Target, proprotein convertase P-domain-containing protein from Actinomycetes: PDPDPEPPAGDYVNTDNVNIPDYGGWVASDINVTGRSGNGPAALKVAVDIKHTFRGDLTVVLEAPDGTDFVLKNWSYYDSAANVVETYTVDASRVAANGTWQLWVRDSYPNDTGYIDSFGLTF

Starting template, an antibody Fv, with residues numbered sequentially along each chain: VH: QVQLVQSGAEVKKPGSSVKVSCKASGYISDIDEIHWVRQAPGQGLEWMGWIEMDSGGTQYNEKFKGRVTITADKSTSTAYMELSSLRSEDTAVYYCAREKYNTLYWGQGTTVTVSS VL: DIQMTQSPSSLSASVGDRVTITCKASQNIEYNLAWYQQKPGKAPKSLISSSTTLQSGVPSRFSGSGSGTDFTLTISSLQPEDFATYFCQQNYGSNSTFGQGTKVEIK

Computed backbone of the complex, before any changes:
């Protein structure tokens, strides 16, 4: 059997779990990108795997090294599905590629819990 | 860097209202919360409320009992705080602050003086 | 509302001293506490978020600790630019509140 049945895709990957508190503040998973010159691509791929009992409660944001935010998913009252397993595309052509990229997640509603399972970047 | 620029100082009479603006420079996300905090002369910080730019959702400090209204204009990245039925004890510096990942980044403050 | 109580309300210290400021919440707020520095006539400046996370550009002599109800800001070796008023802030739940502040003065 596959020990990681849904491995994140990407040039850079963080597979460490980050707990998402029930109705708490923001938490982050980090990727430190090195070895690039210049800015990111117009189509930066952001692979996200978040385990959560009610994904509609979550806001998911990618923060670039210079502090620029890319909102990948905002909360949704009507979205009761579990988990966020998506690959997003963001235009990173105006931000430097090297540095710490952070996937920020916040649960804004009580009684549902989860964790960031993994996140990955493909340049 | 996020910069917040607030409207200028105000002098008001008791019983009137004041509306302070807070424009975010370089603000590209409307999921951020904008908080309003005031500080009376020689006193500490008093949280007044917040607004989430995306939803327009708000939360208020009960102390103000409906005297405060916080609004936002997403198209200009500007938040507003209006405080009504002003009293002399409302004399304070009023700050807006952007909450980014569990901490606040503050505007320069707006002095509001309420005197008869 | 969650009450935040800072201790002490003021203190006098010398350059090089270790300074400890505490903040106590009236209920469990997990790690949802931030620390700010404010100098006279200036807006507050963020030092620490989530109880322990040092903000970018903040000197390493600042550190935060604690969770639940008891939190501490420590300045390991006080510098002249550190004489200021310090505030804690809880951001647990939908409301927020500040401690009353701690003024750190030159001895």
């Amino acid at each position: 059997p596959d020990p990681d049945p849904e491995p994140p895709a990407g040039d850079y990957v963080n597979t460490d779990n980050v707990n998402i508190p029930d109705y708490g503040g923001w938490v982050a998973s980090d990727i430190n990108v090195t070895g690039r010159s210049g800015n990111g691509p117009a189509a930066l791929k952001v692979a996200v795997d978040i385990k959560h009992t009610f994904r509609g409660d979550l806001t998911v944001v990618l923060e670039a090294p210079d502090g620029t935010d890319f909102v990948l998913k905002n909360w949704s009252y009507y979205d009761s599905a579990a988990n966020v397993v998506e690959t997003y595309t963001v235009d990173a052509s105006r931000v430097a590629a090297n540095g710490t990229w952070q996937l920020w997640v916040r649960d804004s509603y009580p009684n549902d819990t989860g964790y960031i399972d993994s996140f990955g970047l493909t340049f | 860097q996020v910069q917040l620029v607030q409207s200028g100082a105000e002098v008001k009479k008791p019983g009137s209202s004041v509306k302070v603006s807070c424009k975010a420079s370089g603000y590209i996300s409307d999921i951020d919360e904008i908080h309003w905090v005031r500080q009376a002369p020689g006193q500490g910080l008093e949280w007044m409320g917040w607004i989430e730019m995306d939803s327009g959702g708000t939360q208020y400090n009960e102390k103000f009992k409906g005297r405060v209204t916080i609004t936002a204009d997403k198209s200009t990245s500007t938040a507003y705080m209006e405080l009504s039925s002003l009293r002399s004890e409302d004399t304070a510096v009023y700050y807006c602050a952007r909450e980014k990942y569990n901490t606040l980044y503050w505007g320069q403050g707006t002095t509001v003086t309420v005197s008869s | 509302d969650i009450q935040m109580t800072q201790s002490p309300s003021s203190l006098s210290a010398s350059v090089g001293d270790r300074v400890t400021i505490t903040c106590k919440a009236s209920q469990n707020i997990e790690y949802n506490l931030a620390w700010y520095q404010q100098k006279p006539g200036k807006a507050p400046k963020s030092l620490i978020s989530s109880s322990t996370t040092l903000q970018s550009g903040v000197p390493s002599r600042f550190s935060g600790s604690g969770s639940g109800t008891d939190f501490t800001l420590t300045i390991s070796s006080l510098q002249p630019e550190d004489f200021a008023t310090y505030f804690c802030q809880q951001n647990y739940g939908s409301n927020s509140t500040f401690g009353q502040g701690t003024k750190v003065e030159i001895k």

Every structure and every binding outcome below is computed, not measured, so read each effect as a prediction.

## Trial 1: heavy-chain position 101

Y101 sits in CDR-H3, where it packs on the target's W26, E63, D69 and W104 and hydrogen-bonds to D69. The substitution is heavy-chain Y101->R. In which direction does it shift binding to the target?

Result: Binding is predicted to deteriorate, and the template stays as it was. R101 still packs on W26 and W104 and forms salt bridges with E63 and D69. However, heavy-chain K100 loses its own salt bridge with D69, and heavy-chain N102 loses its packing on G25. The likely reason is that the new charge partly replaces one already there, at the cost of an aromatic ring.

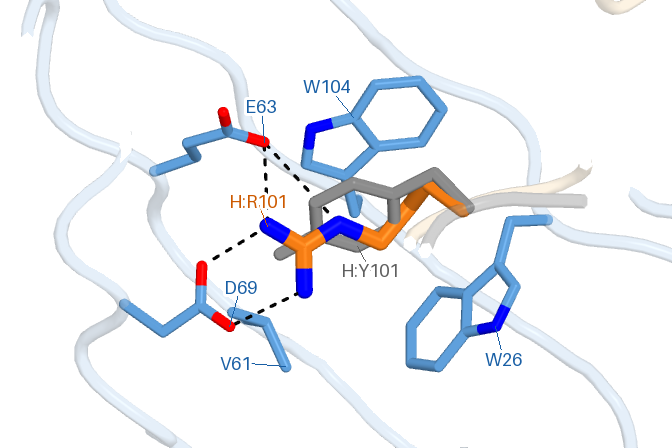
Heavy-chain Y101->R, with the old side chain in gray, the new one in orange and the target's W26, V61, E63, D69 and W104 in blue. The close-ups each come from a single predicted structure, whose polar contacts are dashed; the text goes by what most predictions agree on, which may be fewer bonds.

## Trial 2: four positions across both chains

This variant combines heavy-chain S29->Y/R98->Y/Y101->S with light-chain S94->E. In the template, S29 (CDR-H1) only grazes the target's D69 and V71, and R98 (CDR-H3) has no steady contact. Y101 packs as described above, and light-chain S94 (CDR-L3) makes a backbone hydrogen bond to Y23. Is the combination likely to make the binder stickier toward the target?

Result: No, it is predicted to be far less sticky, and the template is kept. The model does not settle on a reliable arrangement, so no new contacts can be read. Serine at 101 is too small to replace tyrosine's aromatic packing, which may contribute, but the four substitutions cannot be separated.

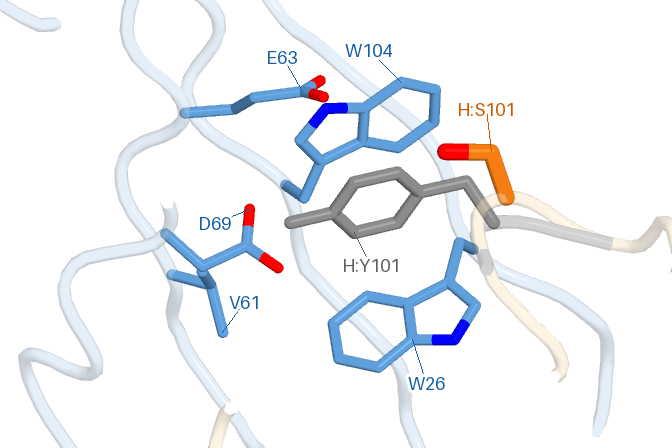
Heavy-chain Y101->S, laid onto the earlier design's pose, near the target's W26, V61, E63, D69 and W104.

## Trial 3: heavy-chain position 31

I31, in CDR-H1, packs on the target's W26, T59, V61, V71 and N74. The substitution is heavy-chain I31->V, which trims the side chain slightly. How does it affect how well the binder recognises the target?

Result: Predicted recognition looks essentially the same, and the template does not change. V31 still packs on W26 and T59 but no longer on V61, V71 or N74. Valine is also greasy and branched, so it probably preserves enough of the packing.

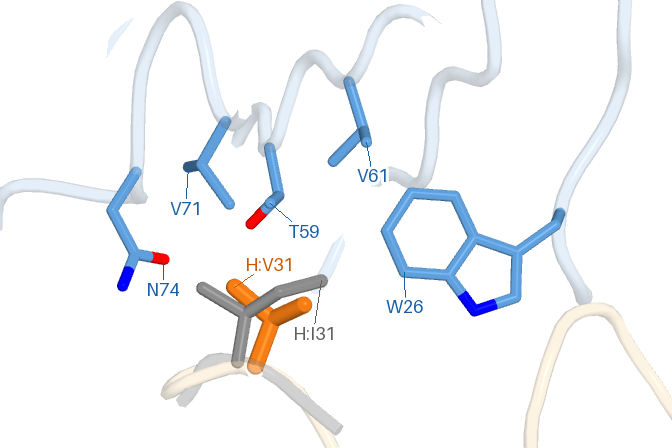
Heavy-chain I31->V beside the target's W26, T59, V61, V71 and N74.

## Trial 4: heavy-chain position 102

N102 is next to Y101 in CDR-H3. It packs on the target's G25 and W26, and its side chain hydrogen-bonds to the backbone of W26. The substitution is heavy-chain N102->F. Is its effect on affinity positive, negative or null?

Result: Negative, and by a large predicted margin, so the template stands. The modelled complex has no dependable placement from which to read F102's contacts. A plausible reason is that phenylalanine is bulkier than asparagine and its side chain cannot make the hydrogen bond.

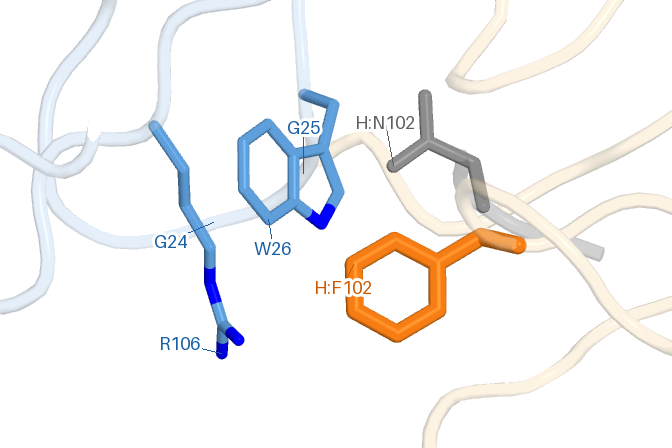
Heavy-chain N102->F near the target's G24, G25, W26 and R106.

## Trial 5: position 102 again, with CDR-L1

Here heavy-chain N102->Q is paired with light-chain E30->I. N102 has the contacts just described, while light-chain E30, in CDR-L1, only brushes the target's P21. Which way does binding move for this variant?

Result: Binding is predicted to deteriorate badly, and the template is retained. Again, the model gives no trustworthy view of the new contacts. Glutamine keeps asparagine's amide group but is longer, so size may matter at 102 as well as polarity. Because light-chain E30->I came along, that remains a tentative reading.

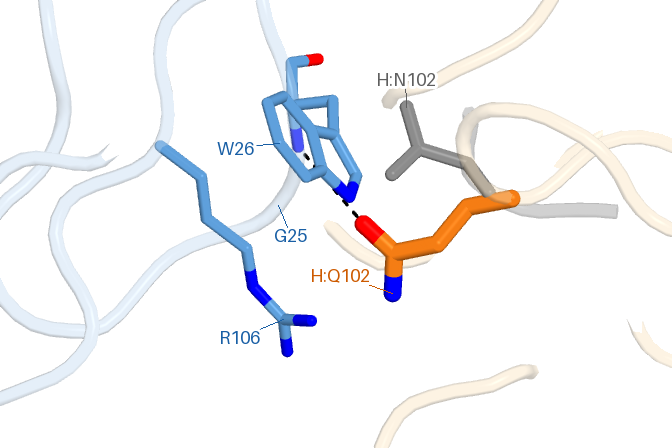
Heavy-chain N102->Q near the target's G25, W26 and R106.

## Trial 6: four positions around the edge

This variant carries heavy-chain I28->L/S55->D/R98->Y and light-chain G93->T. In the template, I28 (CDR-H1) and R98 (CDR-H3) have no steady target contact. S55 (CDR-H2) lightly touches the target's W75, and light-chain G93 (CDR-L3) lightly touches Y23. Does the combination look likely to be stickier?

Result: No, it is predicted to be much less sticky, and the template carries on unchanged. The model yields no reliable interface. Nothing in the template's contacts explains so large a loss, and no single substitution can be blamed.

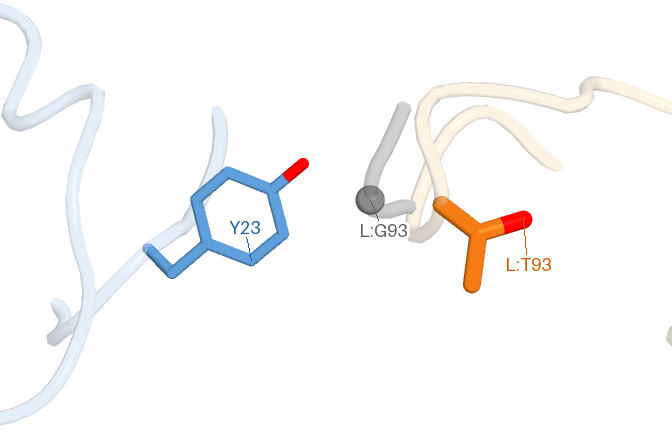
Light-chain G93->T, laid onto the earlier design's pose, beside the target's Y23.

## Trial 7: heavy-chain positions 101 and 102

The two CDR-H3 neighbours change together: heavy-chain Y101->R/N102->Y. Y101 packs on the target's W26, E63, D69 and W104 and hydrogen-bonds to D69. N102 packs on G25 and W26 and hydrogen-bonds to the backbone of W26. What does the pair do to recognition of the target?

Result: Recognition is predicted to suffer severely, so the template holds. No contacts can be assigned with confidence. Y101->R alone was already predicted to be worse, though less drastically. The added loss may come from putting a bulky tyrosine at 102, but N102->Y was not tried alone.

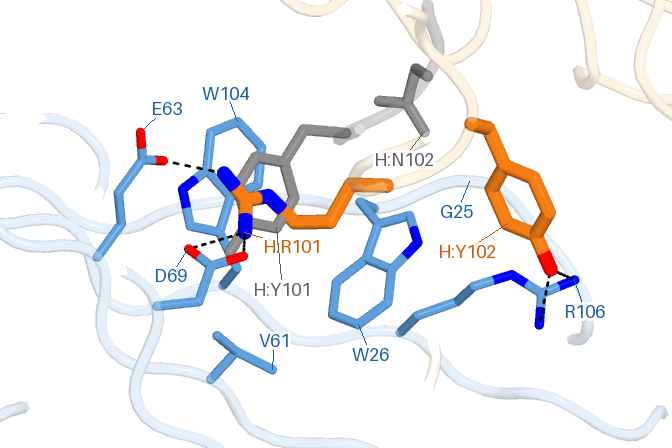
Heavy-chain Y101->R/N102->Y near the target's G25, W26, V61, E63, D69, W104 and R106.

## Trial 8: light-chain position 92

Y92, in CDR-L3, makes only slight contact with the target's Y23. The substitution is light-chain Y92->W, one aromatic for a larger one. Is the effect on affinity positive, negative or null?

Result: Null, as predicted, and the template is not replaced. W92 makes the same slight contact with Y23. The extra ring adds no clear contact, which fits the lack of change.

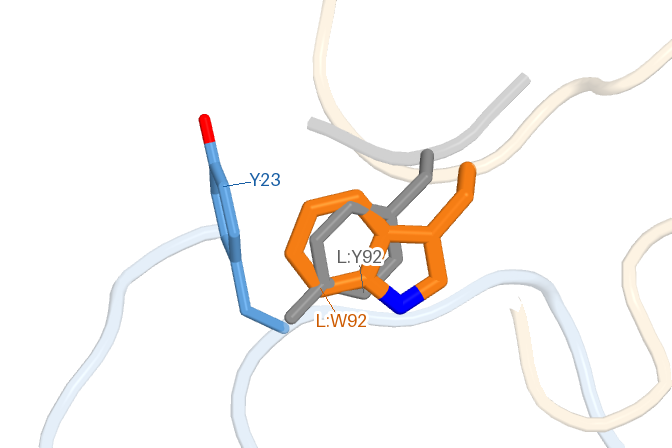
Light-chain Y92->W beside the target's Y23.

## Trial 9: heavy-chain position 57

G57, in CDR-H2, has no side chain and no steady contact with the target. The substitution is heavy-chain G57->R. In which direction does binding go?

Result: Binding is predicted to improve, and this variant becomes the new template. R57 packs on the target's Y109. The likely gain is one of reach: a long side chain makes contact where glycine had none to offer.

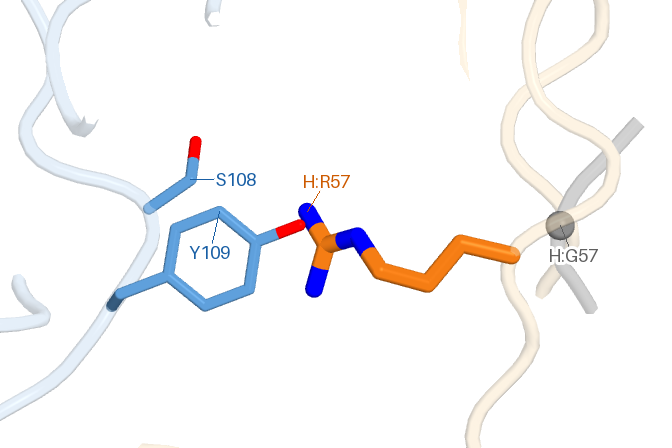
Heavy-chain G57->R near the target's S108 and Y109.

## Trial 10: four positions, including 101

On the template carrying R57, this variant makes heavy-chain D30->S/Y101->F and light-chain N91->V/N95->S. D30 (CDR-H1) grazes the target's N74, and Y101 packs and hydrogen-bonds as before. In CDR-L3, light-chain N91 grazes G25, while N95 has no steady contact. Is the binder likely to become stickier?

Result: No, its stickiness is predicted to be about the same, and the template remains. F101 keeps tyrosine's packing and adds V61 but gives up the hydrogen bond to D69. S30 now grazes V71, V91 still grazes G25, and S95 remains without steady contact. Light-chain G93 gains a backbone hydrogen bond with Y23. F101's preserved aromatic packing may help explain the tie, though offsetting effects are possible.

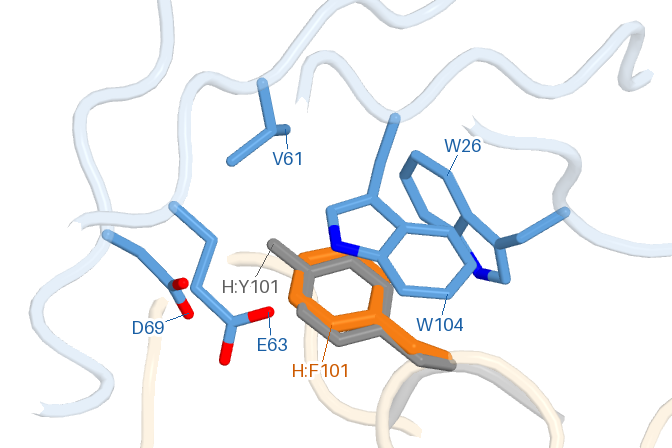
Heavy-chain Y101->F among the target's W26, V61, E63, D69 and W104.

## Trial 11: position 57 again, with CDR-L1

This variant joins heavy-chain R57->L with light-chain E30->R. R57 packs on the target's Y109, and light-chain E30 grazes P21. How does the pair affect recognition?

Result: Recognition is predicted to suffer, and the template keeps R57 and E30. L57 now only skims Y109, while light-chain R30 lightly touches P21 and D22. The shorter leucine's weaker contact with Y109 is a plausible cause, but the charge reversal at light-chain 30 cannot be ruled out.

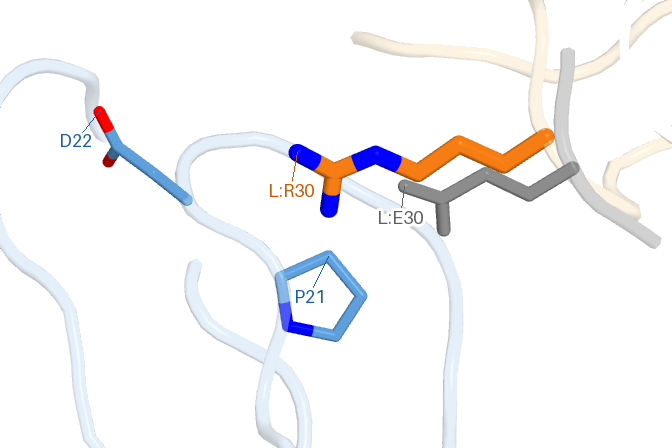
Light-chain E30->R near the target's P21 and D22.

## Trial 12: the R106 neighbourhood

Now heavy-chain E33->R/E99->D/Y101->F joins light-chain G93->L. E33 (CDR-H1) and E99 (CDR-H3) each form a salt bridge with the target's R106. Y101 packs and hydrogen-bonds as before, and light-chain G93 lightly touches Y23. Is the net effect on affinity positive, negative or null?

Result: Positive, by prediction, and all four substitutions enter the new template. R33 packs on R106 despite the like charge, and D99 loses steady contact. F101 gains V61 and loses the hydrogen bond to D69, and light-chain L93 skims Y23, G24 and G25. Elsewhere, heavy-chain I31 makes a backbone hydrogen bond to R106, light-chain E30 hydrogen-bonds to N19, and light-chain Y92 packs on P21. Heavy-chain N102 loses G25. These gains may outweigh the lost salt bridges, but the contacts do not settle it.

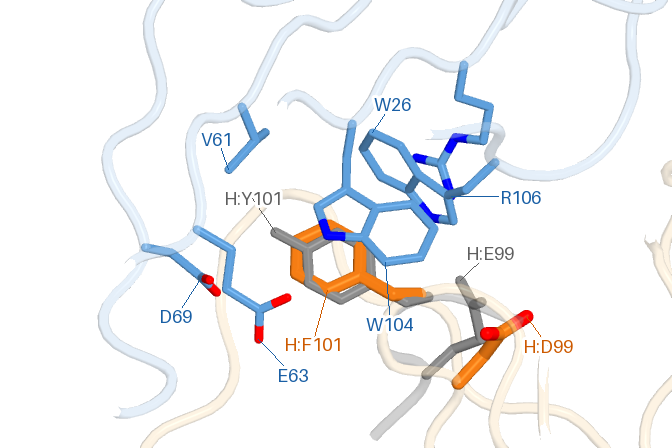
Heavy-chain Y101->F and E99->D near the target's W26, V61, E63, D69, W104 and R106.

## Trial 13: charges and aromatics revisited

This variant makes heavy-chain R33->E/Q59->H/F101->Y and light-chain S94->R. R33 packs on the target's R106, F101 packs on W26, V61, E63, D69 and W104, and Q59 (CDR-H2) packs on and hydrogen-bonds to Y23. Light-chain S94 also packs on and hydrogen-bonds to Y23. Which way does binding move?

Result: Binding is predicted to deteriorate, so the template keeps its residues. E33 regains a salt bridge with R106, Y101 regains its hydrogen bond to D69, and H59 matches Q59's contacts. Light-chain R94 reaches G24 and R106, placing like charges close together, while I31 loses its backbone hydrogen bond to R106. Those last two changes may matter, but no substitution is isolated.

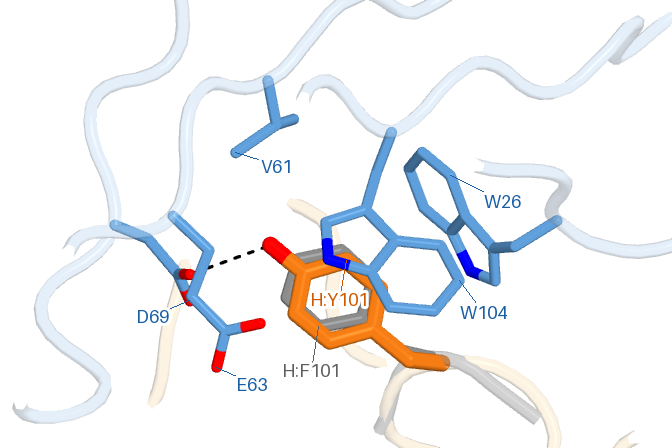
Heavy-chain F101->Y among the target's W26, V61, E63, D69 and W104.

## Trial 14: heavy-chain position 100, with CDR-L3

The pair is heavy-chain K100->H and light-chain L93->T. K100, in CDR-H3, forms a salt bridge with the target's D69, and light-chain L93 lightly touches Y23, G24 and G25. Is the variant likely to be stickier?

Result: Yes, it is predicted to be stickier, and both substitutions enter the template. H100 hydrogen-bonds to D69, and T93 still skims Y23 and G24. Heavy-chain I31 trades packing on T59 for V61. Histidine keeps a polar link to the acidic D69, but why the pair does better is not clear from the contacts.

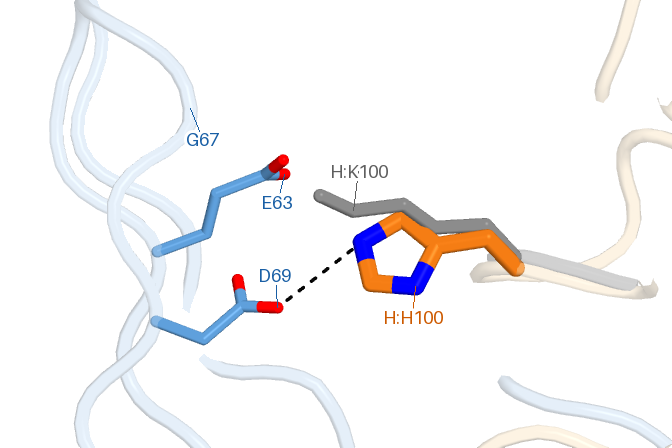
Heavy-chain K100->H near the target's E63, G67 and D69.

## Trial 15: position 30 in each chain

Both chains change at residue 30: heavy-chain D30->S and light-chain E30->G. D30 grazes the target's N74, while light-chain E30 packs on and hydrogen-bonds to N19. What happens to recognition?

Result: Predicted recognition looks essentially the same, and the template is unchanged. S30 still grazes N74, but light-chain G30 has no steady contact. The N19 contact therefore appears to contribute little, unless the heavy-chain substitution compensates.

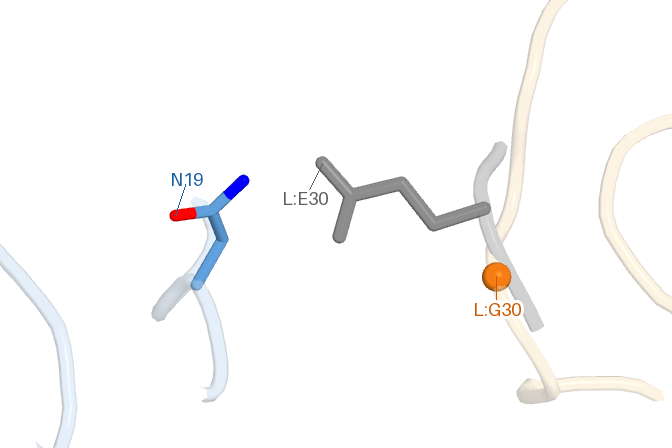
Light-chain E30->G near the target's N19.

## Trial 16: heavy-chain positions 31 and 59

The final variant is heavy-chain I31->V/Q59->H. I31 packs on the target's W26 and V61 and makes a backbone hydrogen bond to R106. Q59 packs on and hydrogen-bonds to Y23. Is the effect on affinity positive, negative or null?

Result: Null, as predicted, and the template stays. V31 packs on W26 and T59 and keeps the backbone hydrogen bond, while H59 preserves both of Q59's interactions with Y23. Similar contacts plausibly explain the similar outcome.

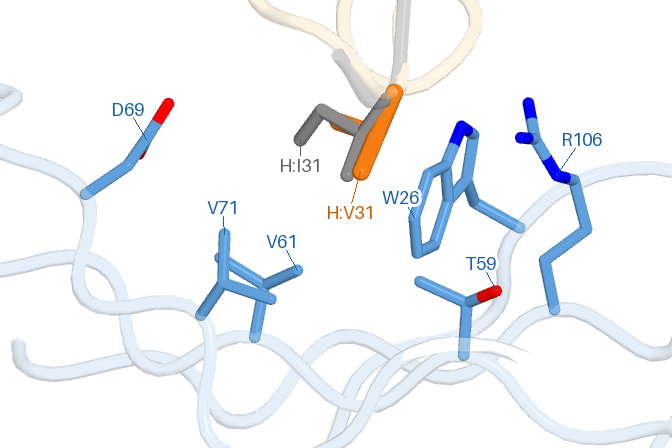
Heavy-chain I31->V near the target's W26, T59, V61, D69, V71 and R106.

## The overall best

The best design is the template from Trial 14, predicted to bind far better than the start. It carries heavy-chain E33->R/G57->R/E99->D/K100->H/Y101->F and light-chain G93->T.

Final design: VH: QVQLVQSGAEVKKPGSSVKVSCKASGYISDIDRIHWVRQAPGQGLEWMGWIEMDSGRTQYNEKFKGRVTITADKSTSTAYMELSSLRSEDTAVYYCARDHFNTLYWGQGTTVTVSS VL: DIQMTQSPSSLSASVGDRVTITCKASQNIEYNLAWYQQKPGKAPKSLISSSTTLQSGVPSRFSGSGSGTDFTLTISSLQPEDFATYFCQQNYTSNSTFGQGTKVEIK

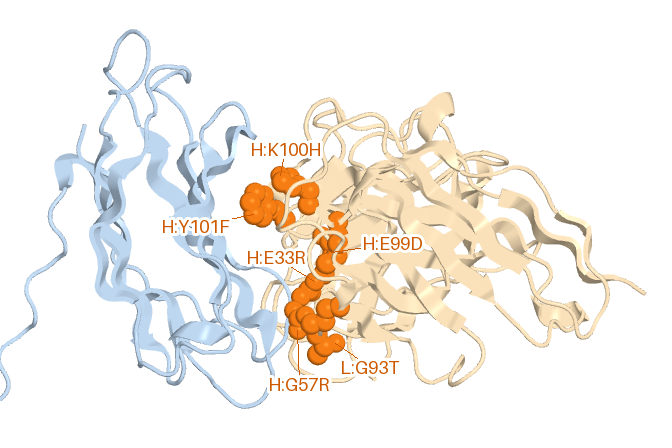
The whole final complex, with the target in pale blue, the binder in pale orange and the side chains that differ from the start as orange spheres.

## What this target wants from a binder

The predictions favor a CDR-H3 centred on W26. At heavy-chain 101, keep an aromatic: tyrosine and phenylalanine both pack there, whereas arginine alone is worse and serine appears in a much worse combination. At 102, keep asparagine, whose side chain hydrogen-bonds to W26's backbone. Phenylalanine alone fares far worse, as do the combinations containing glutamine or tyrosine. At 100, a polar partner for D69 suits the site, with histidine favored over lysine only as part of a pair.

Around that centre, heavy-chain 31 wants a compact greasy residue, either isoleucine or valine. Arginine at 57 is the clearest single gain, and in the final model it packs on S108 and hydrogen-bonds to its backbone. At 59, glutamine or histidine can engage Y23. Arginine at 33 belongs to a favored combination, but its closeness to R106 makes its own contribution uncertain.

On the light chain, an aromatic at 92 is a sound choice, and serine at 94 is the safer option, since glutamate and arginine there appear only in losing combinations. Light-chain 30 looks more tolerant, at least of glycine. Be wary of R98->Y in the heavy chain: it appears in two much worse combinations, though never alone.